Nanobody mutations against a BlaI/MecI/CopY family regulator

The site poses a mixed chemical problem: a binder must cover exposed leucines and aromatic rings while accommodating the arginines among them, across helices, strands and a loop. The target is a BlaI/MecI/CopY family transcriptional regulator from Actinomycetes.

Target sequence: MKARNGDLQAAVLDVLWAAEEDLTVREVQQRLHTSRELAYNTVLTVLDTLFKKNLVKRRLLGRAFVYRPSDSREAHTAEVMAHTLDNGGDRSAALLHFVGKITEADLTALRQLIDSDDDKGTRS

Starting nanobody: QVQLVESVGGLVQPGDSLRLSCAASGPDVSKLDYAWFRQVPGKEREFVSHITILDIKFYADSVEGRFTISRDSAKRTVYLQMNTLAPEDTAAYYCAAMPSDDGVDFDESGIVSWGQGTLVTVSS

A model of the two together, with the target as the first chain:
């Protein structure tokens, strides 16, 4: 058993985020491996699961359906972070610990974003 | 030598519903994918809907939300439930069967059997 279902879902999303264009099931299948270890129907099933979760969108392009992620990688990451924060204990304490664990560069970027919002309104 | 027989279509009013069925007989009919296509006279046949052996379902944009494809494996029958019919849905509807296979997209190239077609007319 190589990958759990969640691991394969993440891998498929990574392929879609890295792509410059919307991809067919076959194109996703080809990009997941240098060899064809996964069956077409396995990849199709994962894409359908992601579609039902609203994590990908699909459309008919010519003779095939193509898939793209519903959100950017960054927006998806933000959703995961938000859900993680909601599951934790004291939200304020969790945020304080998080700030202490991120890189100095990321902290600087966060501060700049917060300062920008303050300039536009009443964030406080 | 898979054979497909569509139900009789009909003449309906805009906003009406109609259910088409497609009875399949022959070898290994439970292991096939099925699709519906339609053709307006003078135009190319166009994709309507597809159902895989895993019950994964696809729809053309023009029918999504209004049409539902389904199958009853015990009866070896595929259905197309058409709701909220409009004059634009007037066409000959064809049931098609194709292998559940690796890499064949949702076009006519993989089709091994066609029904004879059934006319649906939505008056205006």
């Amino acid at each position: 058993m190589k990958a759990r279902n969640g691991d394969l879902q993440a891998a498929v999303l990574d392929v879609l985020w890295a792509a410059e264009e919307d991809l067919t099931v076959r194109e996703v299948q080809q990009r997941l491996h240098t060899s064809r270890e996964l069956a077409y129907n396995t990849v199709l099933t994962v894409l359908d699961t992601l579609f039902k979760k609203n994590l990908v969108k699909r459309r008919l392009l010519g003779r095939a359906f193509v898939y793209r992620p519903s959100d950017s990688r960054e927006a998806h990451t933000a959703e995961v972070m938000a859900h993680t924060l909601d599951n934790g204990g004291d939200r304020s304490a969790a945020l304080l610990h998080f700030v202490g664990k991120i890189t100095e560069a990321d902290l600087t970027a966060l501060r700049q974003l917060i300062d920008s919002d303050d300039d536009k309104g009443t964030r406080s | 030598q898979v054979q497909l027989v569509e139900s009789v279509g009909g003449l309906v009013q805009p906003g009406d519903s109609l259910r088409l069925s497609c009875a399949a007989s022959g070898p290994d009919v439970s292991k096939l994918d099925y699709a519906w296509f339609r053709q307006v006279p003078g135009k190319e046949r166009e994709f309507v809907s597809h159902i895989t052996i895993l019950d994964i379902k696809f729809y053309a944009d023009s029918v999504e939300g209004r049409f539902t494809i389904s199958r009853d494996s015990a009866k070896r029958t595929v259905y197309l439930q058409m709701n909220t019919l409009a004059p634009e849905d007037t066409a000959a509807y064809y049931c098609a069967a194709m292998p559940s296979d690796d890499g064949v997209d949702f076009d006519e190239s993989g089709i091994v059997s066609w029904g004879q077609g059934t006319l649906v007319t939505v008056s205006s």

All structures and outcomes here are computed predictions, not measurements. Numbering is sequential along each chain and follows no antibody scheme.

In the starting binder, the first working design, framework Phe47 rests on target Leu60 and Phe65. CDR2 reaches from target Asn41, Leu44 and Asp48 on a helix to Arg58 and Phe65 on the strands, while CDR3 lies along target Arg63, Ala64 and Phe65.

Trial 1. K57Q+G103L changes Lys57 in CDR2, whose backbone hydrogen-bonds to target Arg58, and Gly103 in CDR3, which grazes target Arg26 and Tyr40. Effect on affinity: none expected. Gln57 keeps the backbone bond, which probably needs no particular side chain, and Leu103 only brushes target Tyr40. The working design stands.

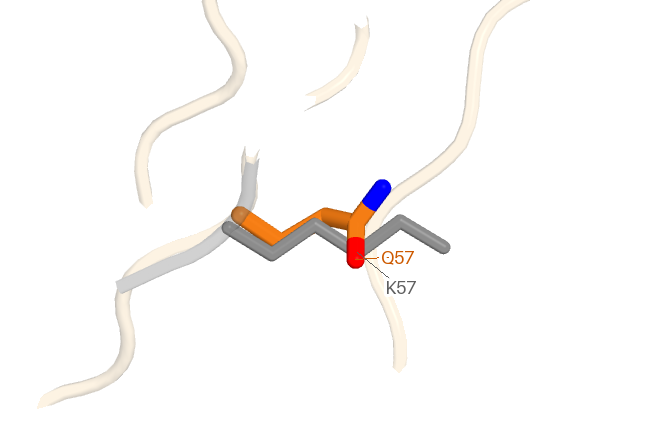
K57Q, with the old side chain gray and the new one orange; target residues, blue in close-ups, are too distant to appear here. In every panel, a dashed line is a polar contact in that particular model; only those that persist from model to model count as bonds in the text.

Trial 2. F58T+S100N replaces CDR2 Phe58, nestled against target Leu44, Arg58 and Phe65, and CDR3 Ser100, at the edge of target Asn41. Compared with the working design, the pair produces far looser predicted binding and is dropped. The complex cannot be modelled reliably. Threonine may be too small to cover the ring's patch, though Asn100 could also contribute.

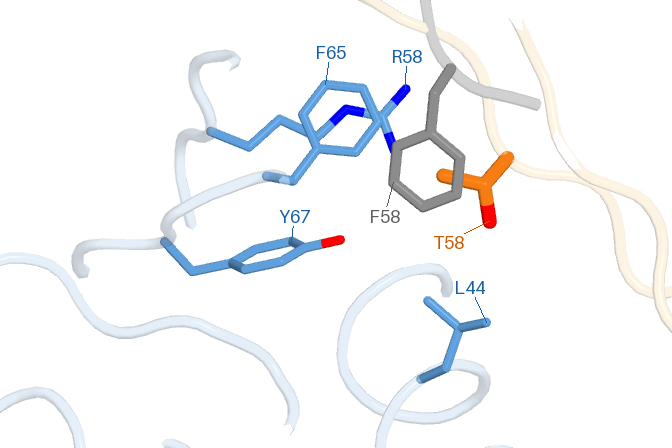
F58T beside target Leu44, Arg58, Phe65 and Tyr67.

Trial 3. K57T+D102K alters Lys57, backbone-bonded to target Arg58, and CDR3 Asp102, which skims target Tyr40. The variant is predicted to bind better and becomes the working design. Thr57 retains the bond, Lys102 grazes target Arg26, and binder Asp107 loses its salt bridge to target Arg63. These contacts do not explain the gain.

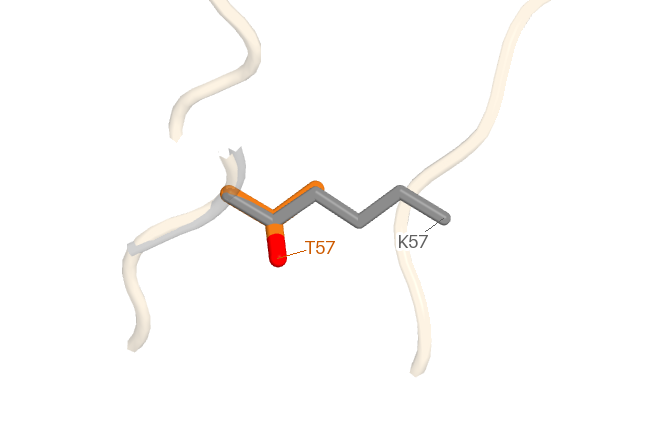
K57T, with no target residue near enough to draw.

Trial 4. F58Y+Y59V changes Phe58, seated on target Leu44, Arg58 and Phe65, and its CDR2 neighbour Tyr59, which brushes target Phe65. This sequence is expected to bind far more loosely and is set aside. No dependable binding geometry emerges. The added hydroxyl may suit the greasy patch poorly, or the loop may need a ring at position 59.

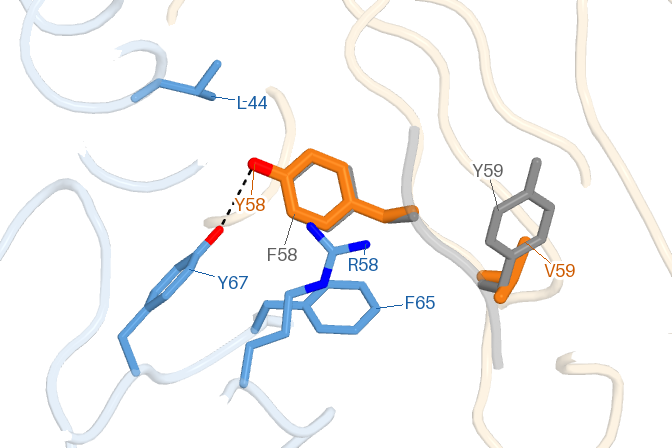
F58Y+Y59V with target Leu44, Arg58, Phe65 and Tyr67.

Trial 5. I56Y+V104L replaces CDR2 Ile56, lying against target Leu44 and Asp48, and CDR3 Val104, whose backbone hydrogen-bonds to target Tyr40. Introducing the pair sharply decreases predicted affinity, so neither is kept. The binder's placement is uncertain. Both side chains grow and lose their beta branching, which could crowd the target helix or reshape the loops.

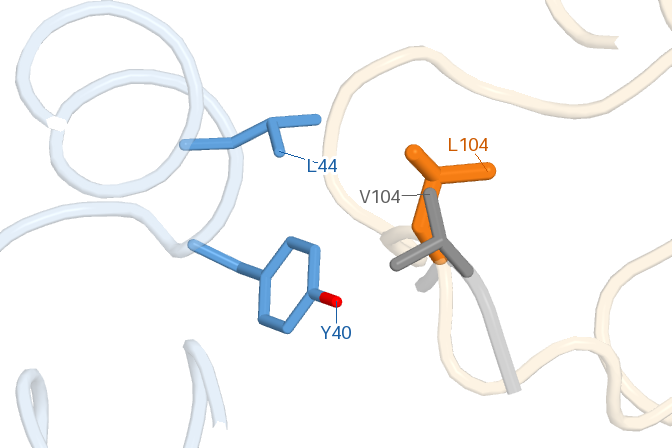
V104L near target Tyr40 and Leu44.

Trial 6. I53W+F58S changes CDR2 Ile53, in faint contact with target Asn41, and Phe58, covering target Leu44, Arg58 and Phe65. Predicted effect on affinity: strongly detrimental. The variant has no trustworthy docked structure and is discarded. Serine presumably leaves the hydrophobic patch uncovered, and tryptophan's bulk may add a separate cost.

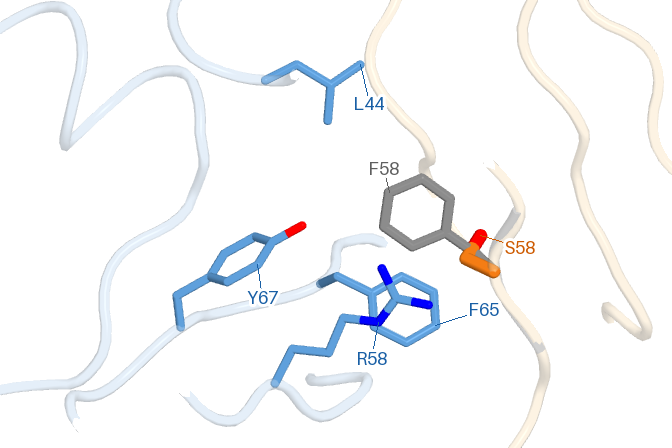
F58S overlaid on the earlier design's pose, with target Leu44, Arg58, Phe65 and Tyr67.

Trial 7. L54F+F58M replaces CDR2 Leu54, resting on target Asn41, and the Phe58 ring over target Leu44, Arg58 and Phe65. Relative to the working design, this produces much looser computed binding and is not kept. The new contacts cannot be assigned. If methionine is responsible, position 58 needs a flat, rigid shape as well as hydrophobicity, but Phe54 may share the blame.

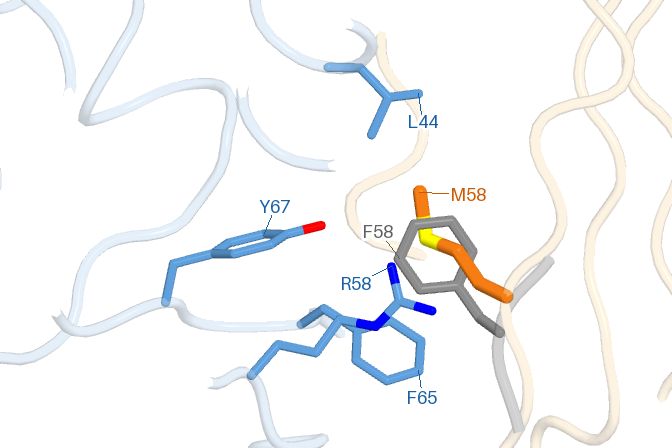
F58M among target Leu44, Arg58, Phe65 and Tyr67.

Trial 8. D105R+D107S changes two CDR3 aspartates: Asp105 lightly touches target Arg63 and Ala64, and Asp107 just reaches that arginine. The variant is predicted to bind far worse and is dropped. Its orientation is unresolved. Removing two negative charges and adding a positive one near target Arg63 plausibly creates repulsion.

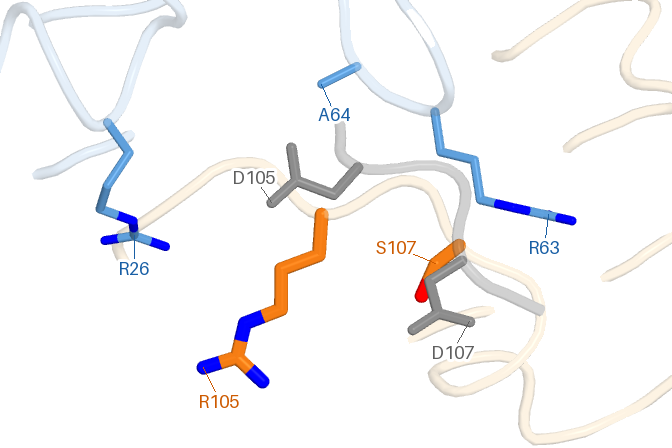
D105R+D107S overlaid on the earlier design's pose, with target Arg26, Arg63 and Ala64.

Trial 9. F58T+F106H replaces Phe58, on target Leu44, Arg58 and Phe65, and CDR3 Phe106, which lies against target Leu60, Arg63 and Phe65 and pairs backbones with Arg63. This sequence is expected to bind much more loosely, leaving the working design unchanged. No reliable complex results. Both phenylalanines meet target Phe65, so smaller, more polar replacements likely erode one shared hydrophobic cluster.

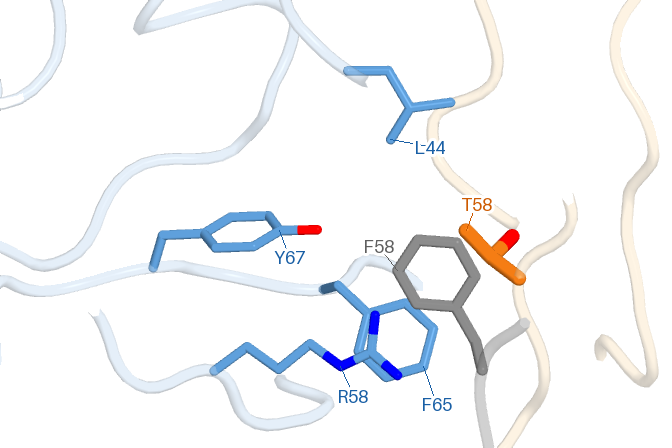
F58T with target Leu44, Arg58, Phe65 and Tyr67.

Trial 10. Y59F+D107A trims Tyr59, at the fringe of target Phe65, and Asp107, at the fringe of target Arg63. Introducing the pair increases predicted affinity, and both join the working design. Phe59 and Ala107 make the same marginal contacts, which leaves the gain unexplained. Shedding polar groups that lack a firm target partner may reduce the cost of displacing water.

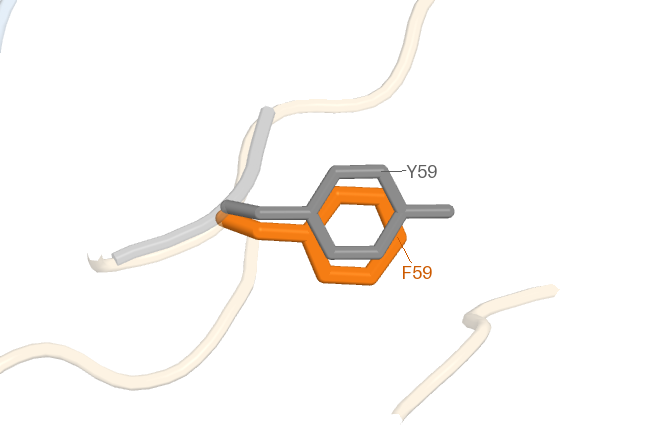
Y59F, with no target residue within drawing distance.

Trial 11. I53V+G103R changes Ile53 and Gly103, which graze target Asn41 and Tyr40 respectively. Predicted effect on affinity: detrimental. Val53 still grazes target Asn41 and Arg103 settles against target Tyr40, but binder Thr52 loses its packing with target Leu44, and binder Asp101 its backbone bond to target Arg26. Those losses may outweigh the new contact, and the pair is dropped.

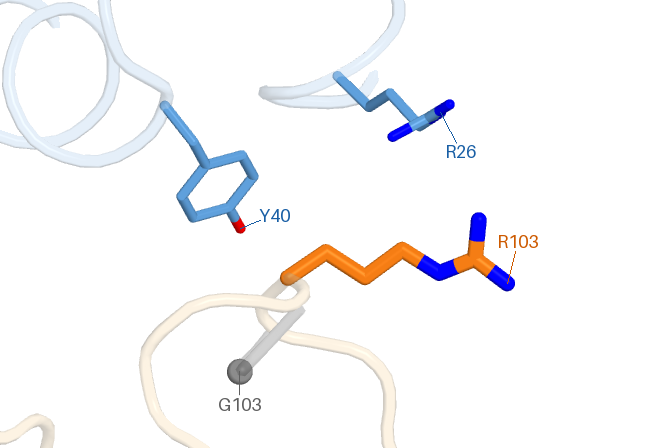
G103R beside target Arg26 and Tyr40.

Trial 12. I56Q+A107M replaces Ile56, against target Leu44 and Asp48, and Ala107, which skims target Arg63. Compared with the working design, this produces far looser predicted binding and is discarded. The interface cannot be placed with confidence. Glutamine, like tyrosine earlier, may be a poor substitute for a compact aliphatic group on target Leu44, although neither mutation is tested alone.

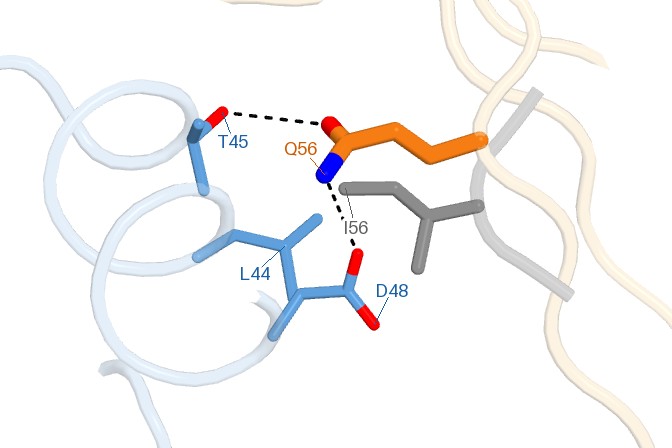
I56Q facing target Leu44, Thr45 and Asp48.

Trial 13. F59P+D105N changes Phe59, which brushes target Phe65, and Asp105, which brushes target Arg63 and Ala64. The variant is predicted to bind far worse and is not kept. Pro59 faintly contacts target Arg58 and Phe65, and Asn105 only target Arg63. Such small shifts explain little. Proline may distort the backbone beside binder Phe58, or the negative charge at 105 may matter.

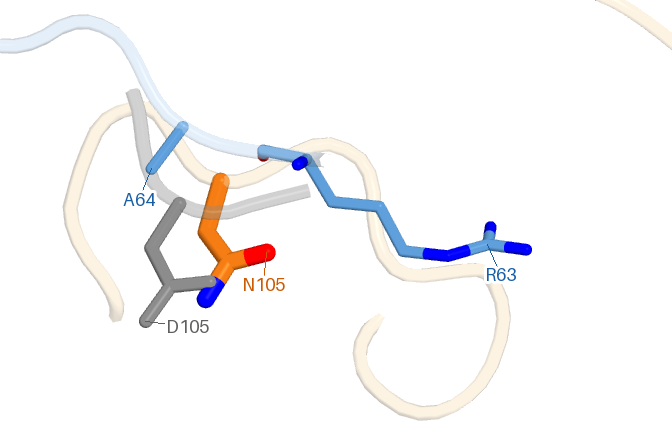
D105N near target Arg63 and Ala64.

Trial 14. V104P+G110N alters CDR3 at Val104, now hydrogen-bonded backbone to backbone with target Phe65, and Gly110, which has no persistent target contact. This sequence is expected to bind more tightly and becomes the working design. Pro104 keeps the bond and also presses against target Phe65, while Asn110 finds no lasting target partner. The backbones of binder Lys102 and Gly103 gain hydrogen bonds to target Tyr40, and binder Asp105 settles onto target Ala64. Proline plausibly holds the loop in a complementary shape, though Asn110 could help indirectly.

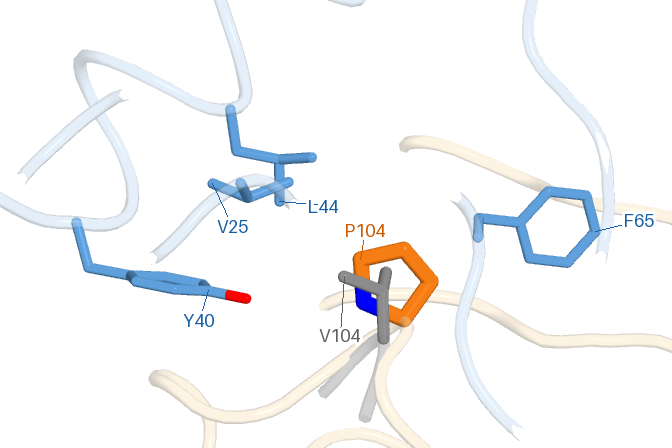
V104P with target Val25, Tyr40, Leu44 and Phe65.

Trial 15. F58Y+S100T changes Phe58, on target Leu44, Arg58 and Phe65, and Ser100, whose backbone now hydrogen-bonds to target Asn41. Introducing the pair decreases predicted affinity, so the working design stands. Tyr58 stays on target Arg58 and Phe65 and hydrogen-bonds to target Tyr67, but gives up packing against Leu44. Thr100 loses the backbone bond and merely skims target Tyr40 and Asn41. The new bond apparently cannot repay these losses.

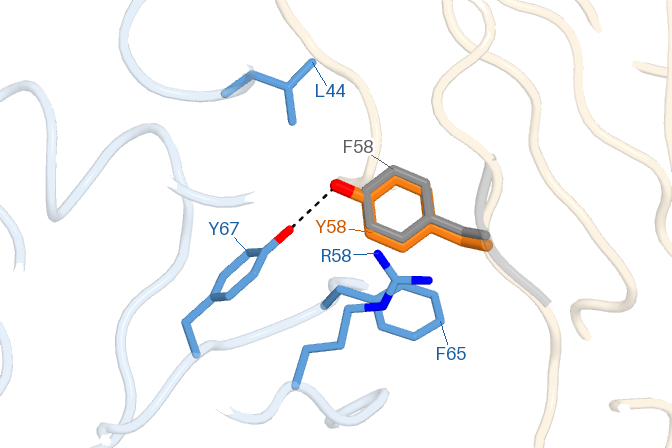
F58Y beside target Leu44, Arg58, Phe65 and Tyr67.

Trial 16. K102I+P104L replaces Lys102, backbone-bonded to target Tyr40 and near the like charge of target Arg26, and Pro104, which bonds to and rests on target Phe65. Predicted effect on affinity: detrimental. Ile102 only grazes target Arg26, and Leu104 trades the Phe65 contacts for a backbone bond to target Tyr40. Binder Asp101 and Gly103 lose their hold on that tyrosine, as does Asp105 on target Ala64. A rearranged loop probably costs more than any relief of repulsion, and the pair is dropped.

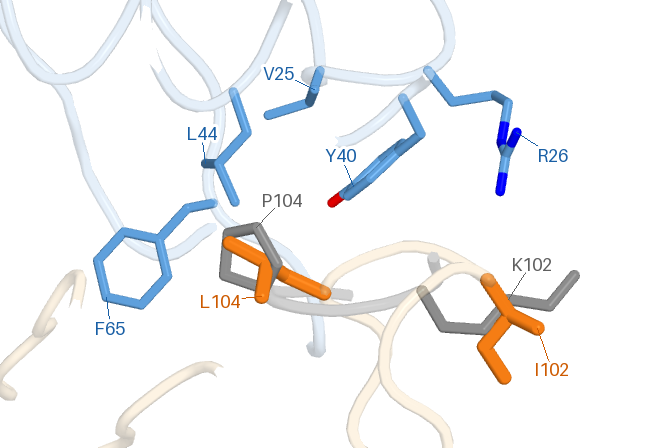
K102I+P104L with target Val25, Arg26, Tyr40, Leu44 and Phe65.

The best design overall comes from trial 14. It carries K57T+Y59F+D102K+V104P+D107A+G110N and is predicted to bind far better than the start, with a confidently modelled interface.

Final sequence: QVQLVESVGGLVQPGDSLRLSCAASGPDVSKLDYAWFRQVPGKEREFVSHITILDITFFADSVEGRFTISRDSAKRTVYLQMNTLAPEDTAAYYCAAMPSDKGPDFAESNIVSWGQGTLVTVSS

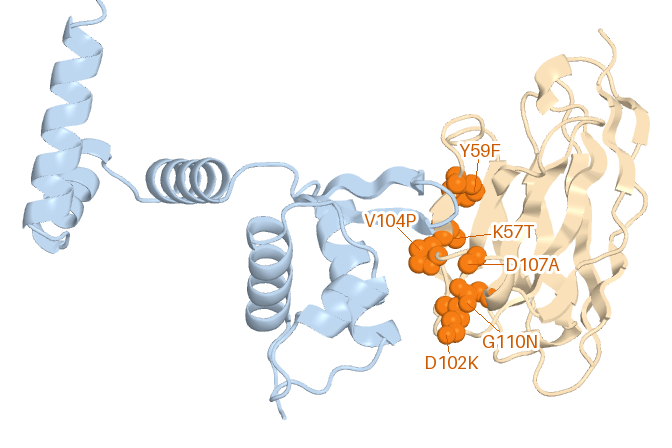
The final complex, with the target pale blue, the binder pale orange and side chains that differ from the start as orange spheres.

The predictions favor a hydrophobic centre, with binder Phe47, Phe58 and Phe106 around target Phe65, and binder Thr52, Ile56 and Phe58 on target Leu44. Binder Leu54 covers target Asn41. Backbone hydrogen bonds surround this centre, linking binder position 57 to target Arg58, and CDR3 to target Arg26, Tyr40, Asn41, Arg63 and Phe65. Proline at 104 appears to support that network. Binder Asp101 and Glu108 supply acidic partners for target Arg26 and Arg63 respectively.

Because the mutations come in pairs, individual preferences remain inferences. Within that limit, the predictions favor a binder with phenylalanine at 58 and 106, a compact aliphatic residue at 56, an aromatic ring at 59, proline at 104 and aspartate at 105. They argue against replacing Phe58, even with tyrosine, against leucine at 104 or positive charge at 105, and against gaining a side-chain contact at the expense of packing on target Leu44 or the backbone bonds of CDR3.